Q: What surface does this antibody Fv cover on its target, an AbrB/MazE/SpoVT family DNA-binding domain-containing protein from Metabacillus idriensis?
Target: MLRFIKEVKLRKNGQILIPSEVRNEFNLKIGNIVKILSEDNSIILTKDKDLKLENESVISQRGSVSIPIEIRKIKKLSENMIFQMGVDKDRKRIYLVPKL
Starting design: VH: QVQLQQPGADLVRPGVSVKLSCKASGYTFTDYYMNWVKQRPGQGLEWIGMIDPYSGKTRLSQKFKDKATLTVDKSSSTAYMQLSSPTSEDSAVYYCARENSYIGGMDYWGQGTLVTVSA VL: DIVLTQSPASLTVSLGQRATISCRASKSVKYLFLDFMEWYQQKPGQPPKLLIYRAIELASGIPARFSGSGSRTDFTLTINPVEADDVATYYCQQDKDFIATFGGGTKLEIK

Structure prediction before any mutation:
């Protein structure tokens, strides 16, 4: 079940910081691979290994993930755009929904 | 405008299951959780449970897990709550209430259905 | 389940005064950054109406004389100044783990 918890900013270079509290909740560690999905109005971050998707990002030393440039073009994302970050613990997914 | 339509009353015989309806309009039905809340005359609010209309996944209060069943019909934007084996303890007003995942809490409520379980 | 204890059970105030209603949770209702505590107003014959969400945020269309405060286990709804339209029963509610519970309610009356 989805619950929105924080606003996060798209940084230059297409990066989003995953707050440490969220990383701990989802057992996401520096250097882990995160799969990135594009659905309707949202970008989804997940560790689900059963997904055979091409879009992946490695969690940086500062806890950031890069949003693939293809997704940024399709969704017309720009630097400093604000996302509402949501979490779904049951599905083990993090949602990013643009705040326009 | 957001509306949750509930029948005003339902007269129910003991032991005969009843299915209460809540028809949603004015918003995308599958984007918001639906809650059900009981209130006996002159008493406080009791949470029964919630359903995610997108997935059909439910969460139920421990007290109601064997009493209430929550379902949805996406095509009609209607949420349902079935009460099994009603007794006089089930006579109450039953509300449906939409939950907004962006803010939390139940931001729109139906007018409630008064269920009376006849003796 | 997280038990919510409201106090007082009933409250009588004069117009223009401050009303303060307490809600205490048996466990913390904080998840990540937020306290998952809501306040509702219910007038006789009507459904409840959302006043405050996430402990402190004013719901759409609610006058600024309503405010929420507190964190983790101890929460307060404040009405200042109290107006005649505020005669109602007030409920706190939490849903930290998507299992919600309500407080017992507080009746507010005007003398």
């Amino acid at each position: 079940m989805l619950r929105f918890i924080k606003e996060v900013k798209l940084r230059k270079n297409g990066q989003i910081l995953i707050p440490s509290e969220v990383r701990n909740e989802f057992n996401l560690k520096i250097g882990n691979i995160v799969k990135i999905l594009s659905e309707d109005n949202s970008i989804i971050l997940t560790k689900d290994k059963d997904l055979k998707l091409e879009n992946e990002s490695v969690i940086s030393q500062r806890g950031s993930v890069s949003i693939p440039i293809e997704i940024r073009k399709i969704k017309k994302l720009s630097e400093n755009m604000i996302f509402q970050m949501g979490v779904d613990k049951d599905r083990k997914r993090i949602y990013l929904v643009p705040k326009l | 405008q957001v509306q949750l339509q509930q029948p005003g009353a339902d007269l129910v015989r003991p032991g005969v299951s009843v299915k209460l309806s809540c028809k949603a309009s004015g918003y995308t039905f599958t984007d918001y959780y639906m809650n059900w809340v009981k209130q006996r005359p002159g008493q406080g609010l009791e949470w029964i449970g919630m359903i995610d209309p997108y997935s059909g996944k439910t969460r139920l209060s421990q007290k109601f897990k064997d009493k209430a069943t929550l379902t949805v019909d996406k095509s009609s934007s209607t949420a349902y709550m079935q009460l099994s084996s009603p007794t006089s303890e089930d006579s109450a007003v039953y509300y449906c209430a939409r939950e907004n995942s962006y803010i939390g809490g139940m931001d729109y409520w139906g007018q409630g259905t008064l269920v009376t379980v006849s003796a | 389940d997280i038990v919510l204890t409201q106090s007082p059970a009933s409250l009588t105030v004069s117009l223009g005064q401050r009303a303060t209603i307490s809600c205490r949770a048996s466990k913390s209702v904080k998840y990540l950054f937020l306290d998952f505590m809501e306040w509702y107003q219910q007038k006789p014959g009507q459904p409840p109406k959302l006043l405050i969400y996430r402990a402190i945020e004013l719901a759409s269309g609610i006058p600024a004389r309503f405010s929420g405060s507190g964190s983790r286990t101890d929460f307060t709804l404040t009405i200042n100044p109290v107006e005649a339209d505020d005669v109602a029963t007030y409920y706190c509610q939490q849903d930290k783990d998507f299992i919600a519970t309500f407080g017992g309610g507080t009746k507010l009356e005007i003398k």

A: It covers the N-terminal stretch from M1 to K6, the neighbouring helix around E21 and E25, and a patch running from Q84 to D90. All structures and binding effects here are computational predictions, not experimental measurements. Numbering is sequential along each chain, and residues without a heavy-chain or light-chain label belong to the target.

Q: What does heavy-chain Y to W at position 102 do?

A: The mutant is predicted to bind more tightly and becomes the working design. In CDR-H3, tyrosine rests on F4 and Q84, while tryptophan also reaches L2, R3, M85, G86 and V97. The larger ring probably covers this partly hydrophobic strand surface better, although heavy-chain S101 loses its backbone hydrogen bond to F4.

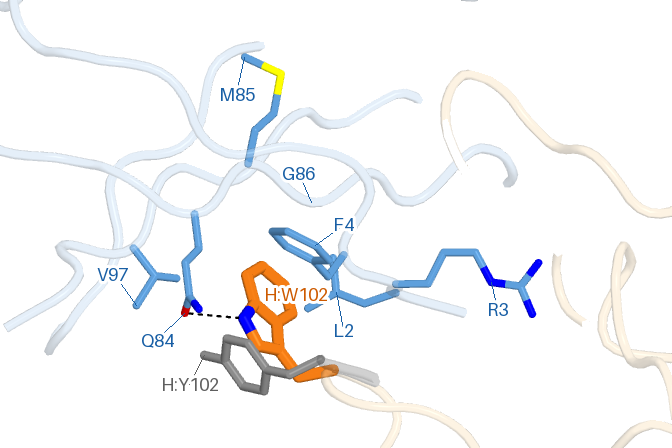
Heavy-chain Y to W at position 102 near F4, Q84 and V97, with the old side chain gray, the new one orange and target residues blue. Dashes in these pictures mark polar contacts in a single prediction; the text follows the consensus of the predictions, so the two can differ.

Q: And light-chain Y to D at position 31, in CDR-L1?

A: Predicted affinity is far lower, so the substitution is dropped. Tyrosine lies against R3, I5 and V87 and hydrogen-bonds to E25. Aspartate trades that for a salt bridge to K89, and light-chain L32 loses V22 and E25. In this setting, the charge pair apparently cannot repay the lost packing.

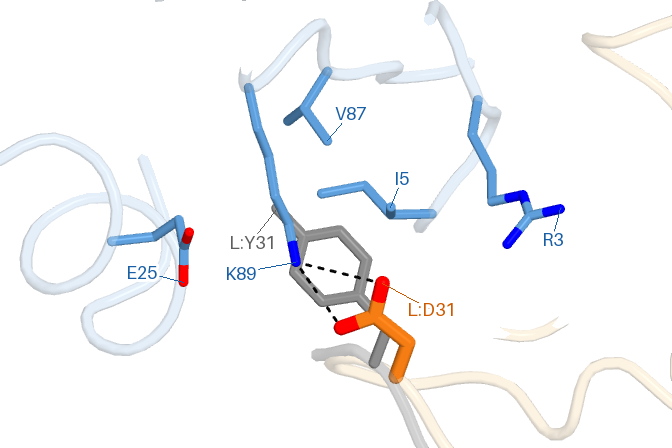
Light-chain Y to D at position 31, with I5, E25 and K89.

Q: Suppose that substitution comes with heavy-chain S to P at position 101 and light-chain L to N at position 34?

A: Predicted affinity is higher, and all three enter the working design. Where serine only grazes the target, proline makes a backbone hydrogen bond to F4, perhaps by steadying CDR-H3. Asparagine replaces leucine's packing on F4 and I5 with a hydrogen bond to the I5 backbone. Aspartate again pairs with K89. Since it is unfavourable alone, its companions probably supply the gain or change its setting, but their shares cannot be separated.

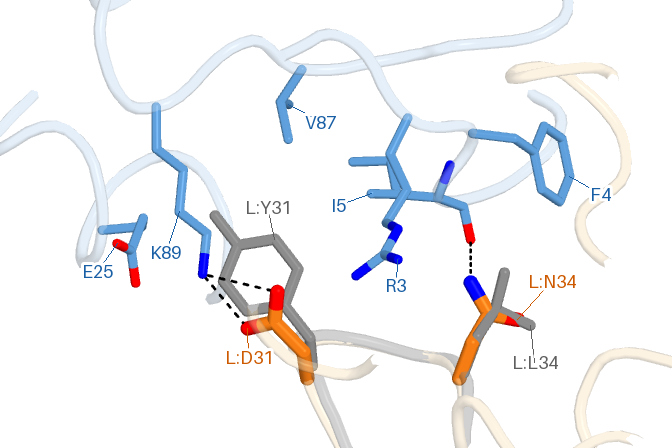
Light-chain Y to D at position 31 and L to N at position 34, with F4, I5 and K89.

Q: What about light-chain F to H at position 33 with F to Q at position 98?

A: This pair is predicted to bind much more weakly. Histidine keeps phenylalanine's contacts with I5 and K6 but loses P19 and E21. Glutamine, in CDR-L3, still touches M1 and R3 and adds a hydrogen bond to the M1 backbone. Losing hydrophobic ring surface at either site could be responsible.

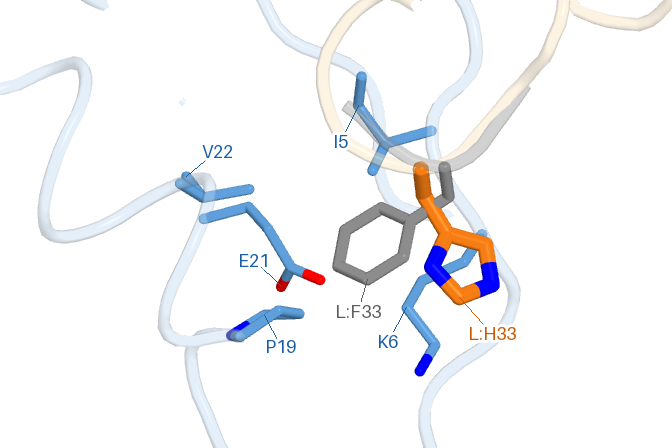
Light-chain F to H at position 33, with I5, K6, P19 and E21.

Q: How does heavy-chain Y to Q at position 33 fare?

A: Its predicted affinity is much lower. This CDR-H1 tyrosine sits against M1 and hydrogen-bonds to the L2 backbone, whereas glutamine keeps only the M1 contact. Salt bridges to D90 and K89 also disappear, suggesting that the rigid ring helps seat the wider interface.

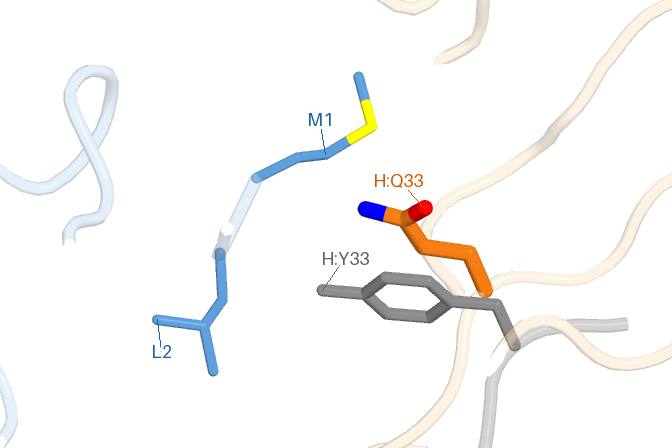
Heavy-chain Y to Q at position 33, beside M1 and L2.

Q: And heavy-chain G to S at position 104?

A: Predicted affinity is essentially unchanged, and glycine stays. It has no steady target contact, and serine merely brushes R3, so this part of CDR-H3 seems to have room for a small side chain without profiting from it.

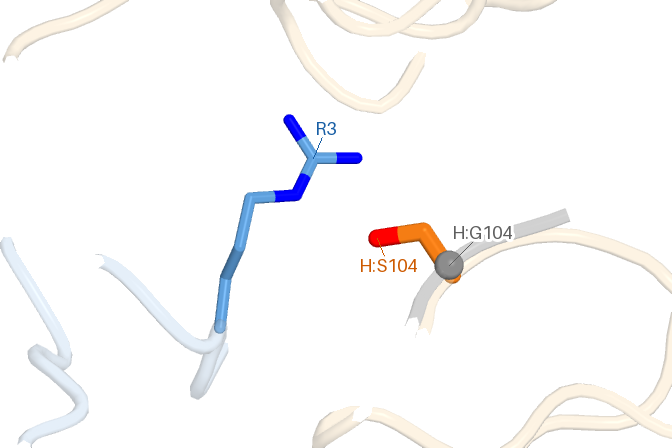
Heavy-chain G to S at position 104, near R3.

Q: Take three light-chain substitutions: D to L at position 31, F to L at position 33 and F to D at position 98.

A: Together they are predicted to bind far more weakly. At light-chain 31, the K89 salt bridge gives way to packing on R3, while the leucine at light-chain 33 keeps phenylalanine's partners. The new aspartate still touches M1 and pairs with R3, but lies near the like-charged D90. Repulsion may contribute, as may the loss of heavy-chain P101's bond to F4.

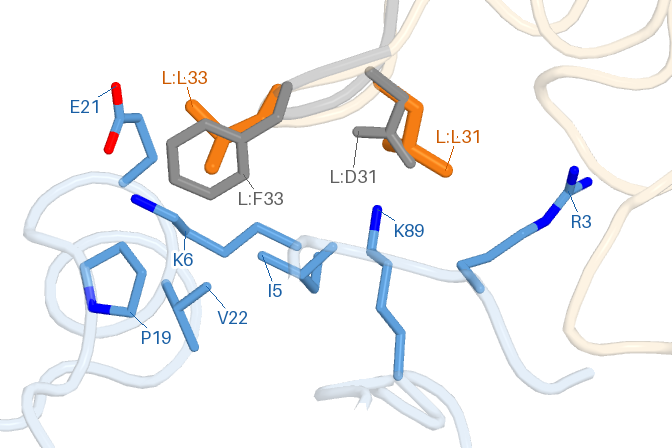
Light-chain D to L at position 31 and F to L at position 33, with R3, I5, P19 and K89.

Q: What of heavy-chain Y to N at position 33 and R to H at position 59, plus light-chain F to Y at position 36?

A: Predicted affinity is far lower, and no reliable binding arrangement emerges. The original residues hold M1 and L2, pair with D90, and lie against R3, respectively. Without a trustworthy structure, the loss cannot be traced to any one of them.

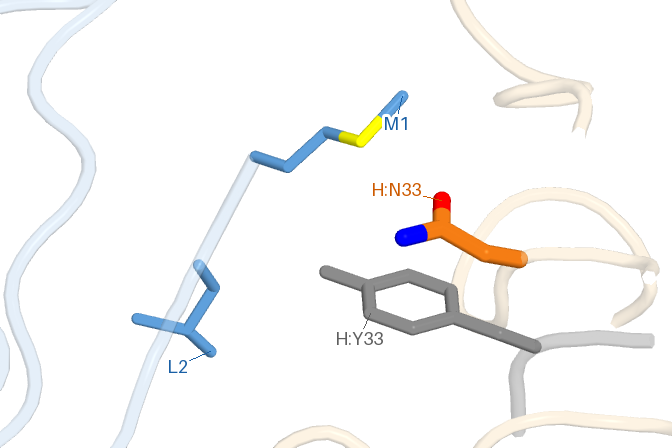
Heavy-chain Y to N at position 33, with M1 and L2.

Q: And heavy-chain P to Y at position 101, with light-chain F to Y at position 33 and R to G at position 54?

A: The mutant is predicted to bind much more weakly, with its placement uncertain. The proline and the CDR-L2 arginine both contact F4, and the phenylalanine spans I5, K6, P19 and E21. Disturbing two F4 partners at once may matter, but the new contacts are unknown.

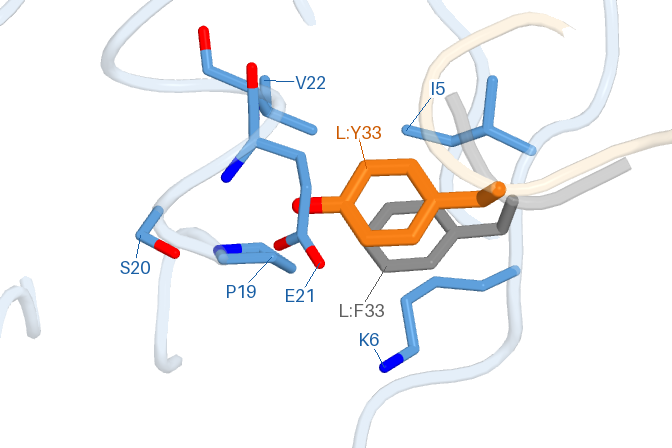
Light-chain F to Y at position 33, with the mutant laid onto the earlier design's pose near K6, P19 and E21.

Q: What happens with heavy-chain P to L at position 101, plus light-chain R to Y at position 54 and F to W at position 98?

A: Again predicted affinity is much lower, and the model cannot place the antibody with confidence. The same two F4 partners change, along with the ring against M1 and R3. Crowding around the target's N-terminus is possible, though there are no dependable contacts to show it.

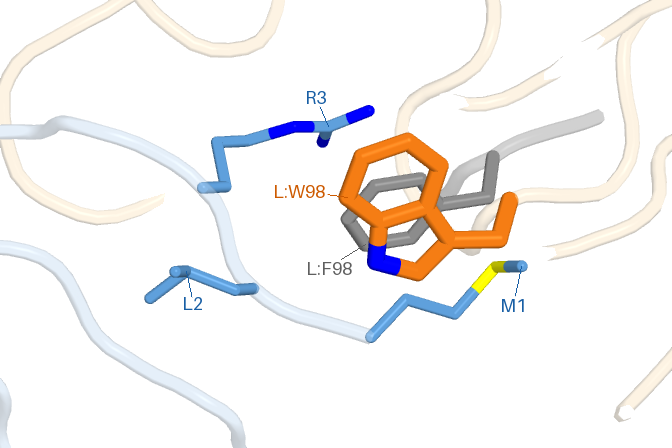
Light-chain F to W at position 98, with M1, L2 and R3.

Q: How about heavy-chain P to F at position 101 and W to H at position 102, with light-chain L to F at position 32?

A: This mutant is predicted to bind more weakly. The heavy-chain phenylalanine meets L2, F4, Q84 and V97 but lacks proline's backbone bond, and histidine keeps only F4 and Q84 from tryptophan's broad footprint. The light-chain phenylalanine adds V22, E25, V87 and K89 to leucine's I5 and E21. The added packing seemingly fails to offset the CDR-H3 losses.

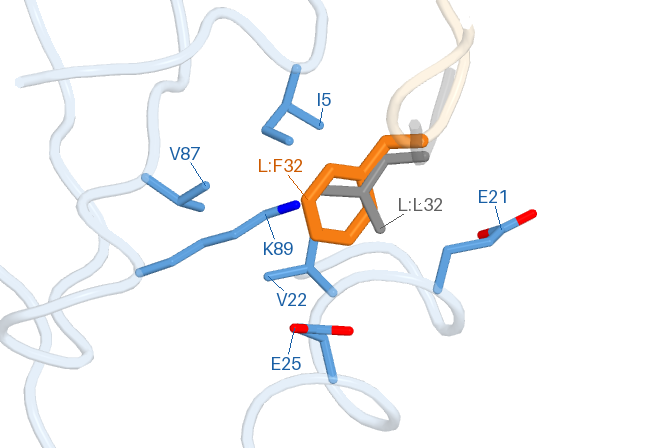
Light-chain L to F at position 32, among I5, V22, E25 and V87.

Q: And light-chain F to R at position 33 with R to P at position 54?

A: Predicted affinity falls far lower, leaving no credible model of the complex. The ring against I5 and P19 and the arginine against F4 are both gone. A charge near K6 or a proline distorting CDR-L2 could be at fault, but both are conjecture.

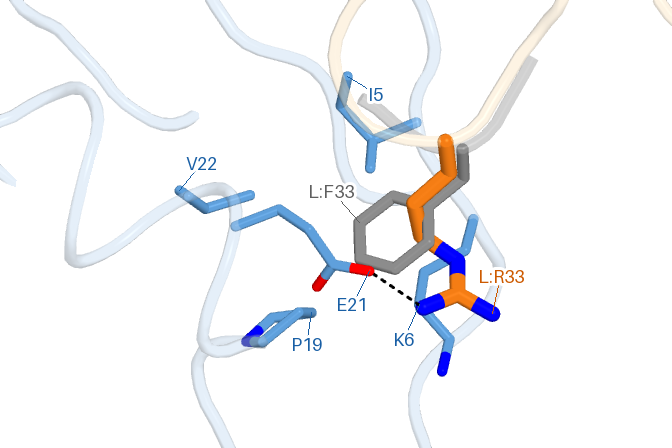
Light-chain F to R at position 33, with I5, K6, P19 and E21.

Q: What about light-chain K to Y at position 30 with F to Y at position 33?

A: The pair is predicted to bind more tightly and joins the working design. Lysine has no steady contact, whereas light-chain Y30 lies against E21 and hydrogen-bonds to it. Light-chain Y33 gives up I5, keeps K6, P19 and E21, and adds hydrogen bonds to the backbone of S20 and E21. Rings bearing hydroxyls seem to suit this polar start of the helix, though neither substitution is tested alone.

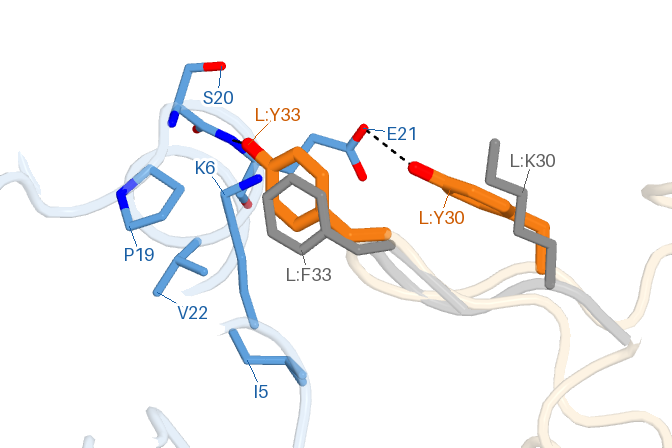
Light-chain K to Y at position 30 and F to Y at position 33, with P19, S20 and E21.

Q: And light-chain L to D at position 32?

A: Predicted affinity is much lower. Leucine nestles against I5, E21 and E25, while aspartate makes no lasting contact, and light-chain Y30 loses E21 too. A carboxylate is probably unwelcome beside an isoleucine and two glutamates.

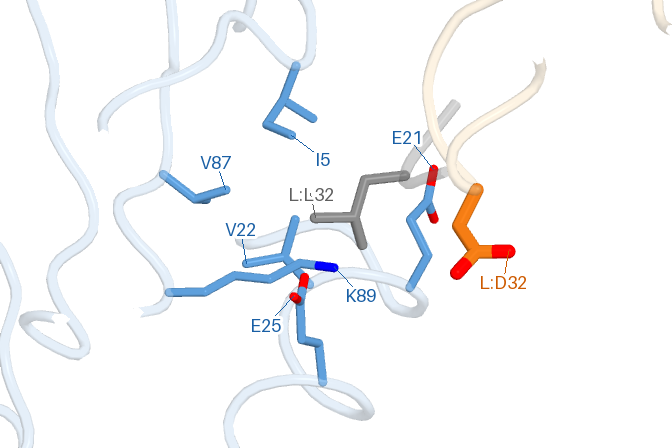
Light-chain L to D at position 32, with I5, E21 and E25.

Q: Consider heavy-chain Y to L at position 33, with light-chain L to I at position 32 and Y to V at position 33.

A: The combination is predicted to bind far more weakly. Leucine keeps M1 but loses the L2 backbone bond. Isoleucine retains the old contacts and adds V22. Valine touches only I5 and E21, with no hydrogen bonds to the helix. Removing the two tyrosines is the likelier cause.

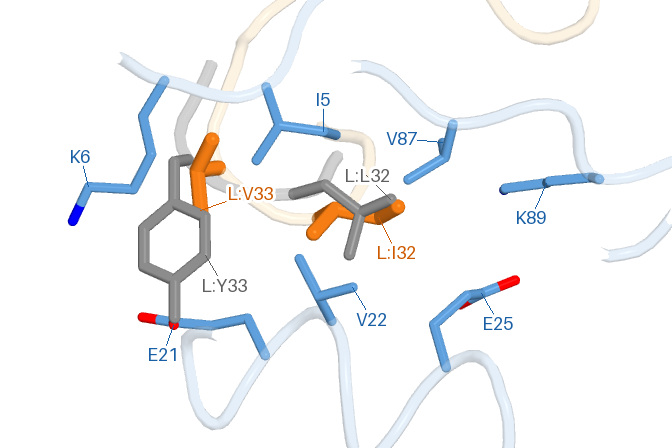
Light-chain L to I at position 32 and Y to V at position 33, with I5, K6, E21 and V22.

Q: What does heavy-chain W to V at position 102 do alongside light-chain N to L at position 34?

A: Predicted affinity is far lower, and the antibody shifts on the target. Valine keeps Y95 and V97 and meets N41, but abandons the rest of tryptophan's footprint. Leucine touches F4 instead of bonding to the I5 backbone. Heavy-chain D52 ends up near the like-charged D88 and D90. Losing the large ring may be what lets the antibody slide.

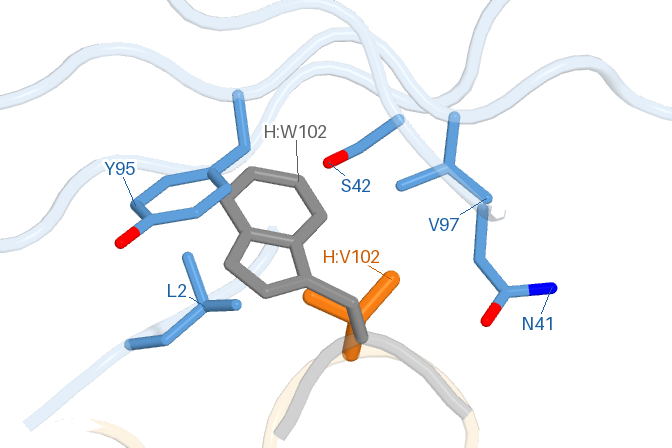
Heavy-chain W to V at position 102, with the old binder laid onto the new pose near N41, Y95 and V97.

Q: Which design comes out best overall?

A: It is the working design with heavy-chain P101 and W102 and light-chain Y30, D31, Y33 and N34. Its predicted affinity is far higher than the starting design's, and its interface is modelled with confidence.
Final design: VH: QVQLQQPGADLVRPGVSVKLSCKASGYTFTDYYMNWVKQRPGQGLEWIGMIDPYSGKTRLSQKFKDKATLTVDKSSSTAYMQLSSPTSEDSAVYYCARENPWIGGMDYWGQGTLVTVSA VL: DIVLTQSPASLTVSLGQRATISCRASKSVYDLYNDFMEWYQQKPGQPPKLLIYRAIELASGIPARFSGSGSRTDFTLTINPVEADDVATYYCQQDKDFIATFGGGTKLEIK

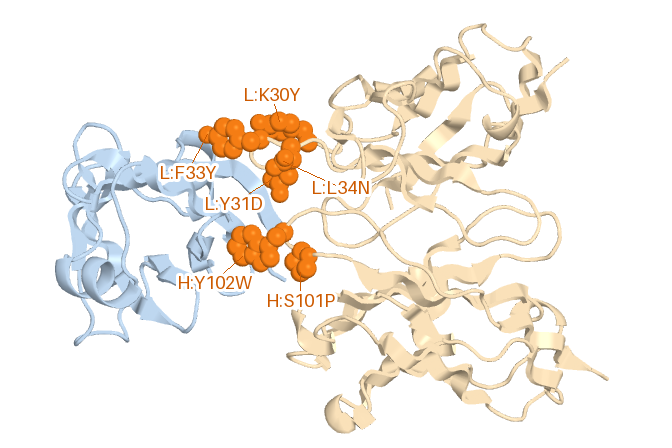
The whole final complex, with the target pale blue, the binder pale orange and side chains that differ from the start as orange spheres.

Q: What does this target want from a binder?

A: The predictions favor a large aromatic at heavy-chain 102, covering F4 and the strand surface around M85 and V97. They favor backbone hydrogen bonds along the N-terminal stretch, made here by heavy-chain Y33 and P101 and light-chain N34, D95 and K96. Light-chain F36 and F98 lie against R3, which also pairs with light-chain D95. At the helix, the preference is for tyrosines at light-chain 30 and 33, with a hydrophobic side chain at light-chain 32, though several of these choices are supported only in combination.

The predictions argue against shrinking the contact rings, placing an acid at light-chain 32, or replacing several F4 partners at once. A new salt bridge is no assured gain either: light-chain D31 is favored only in the company of other substitutions.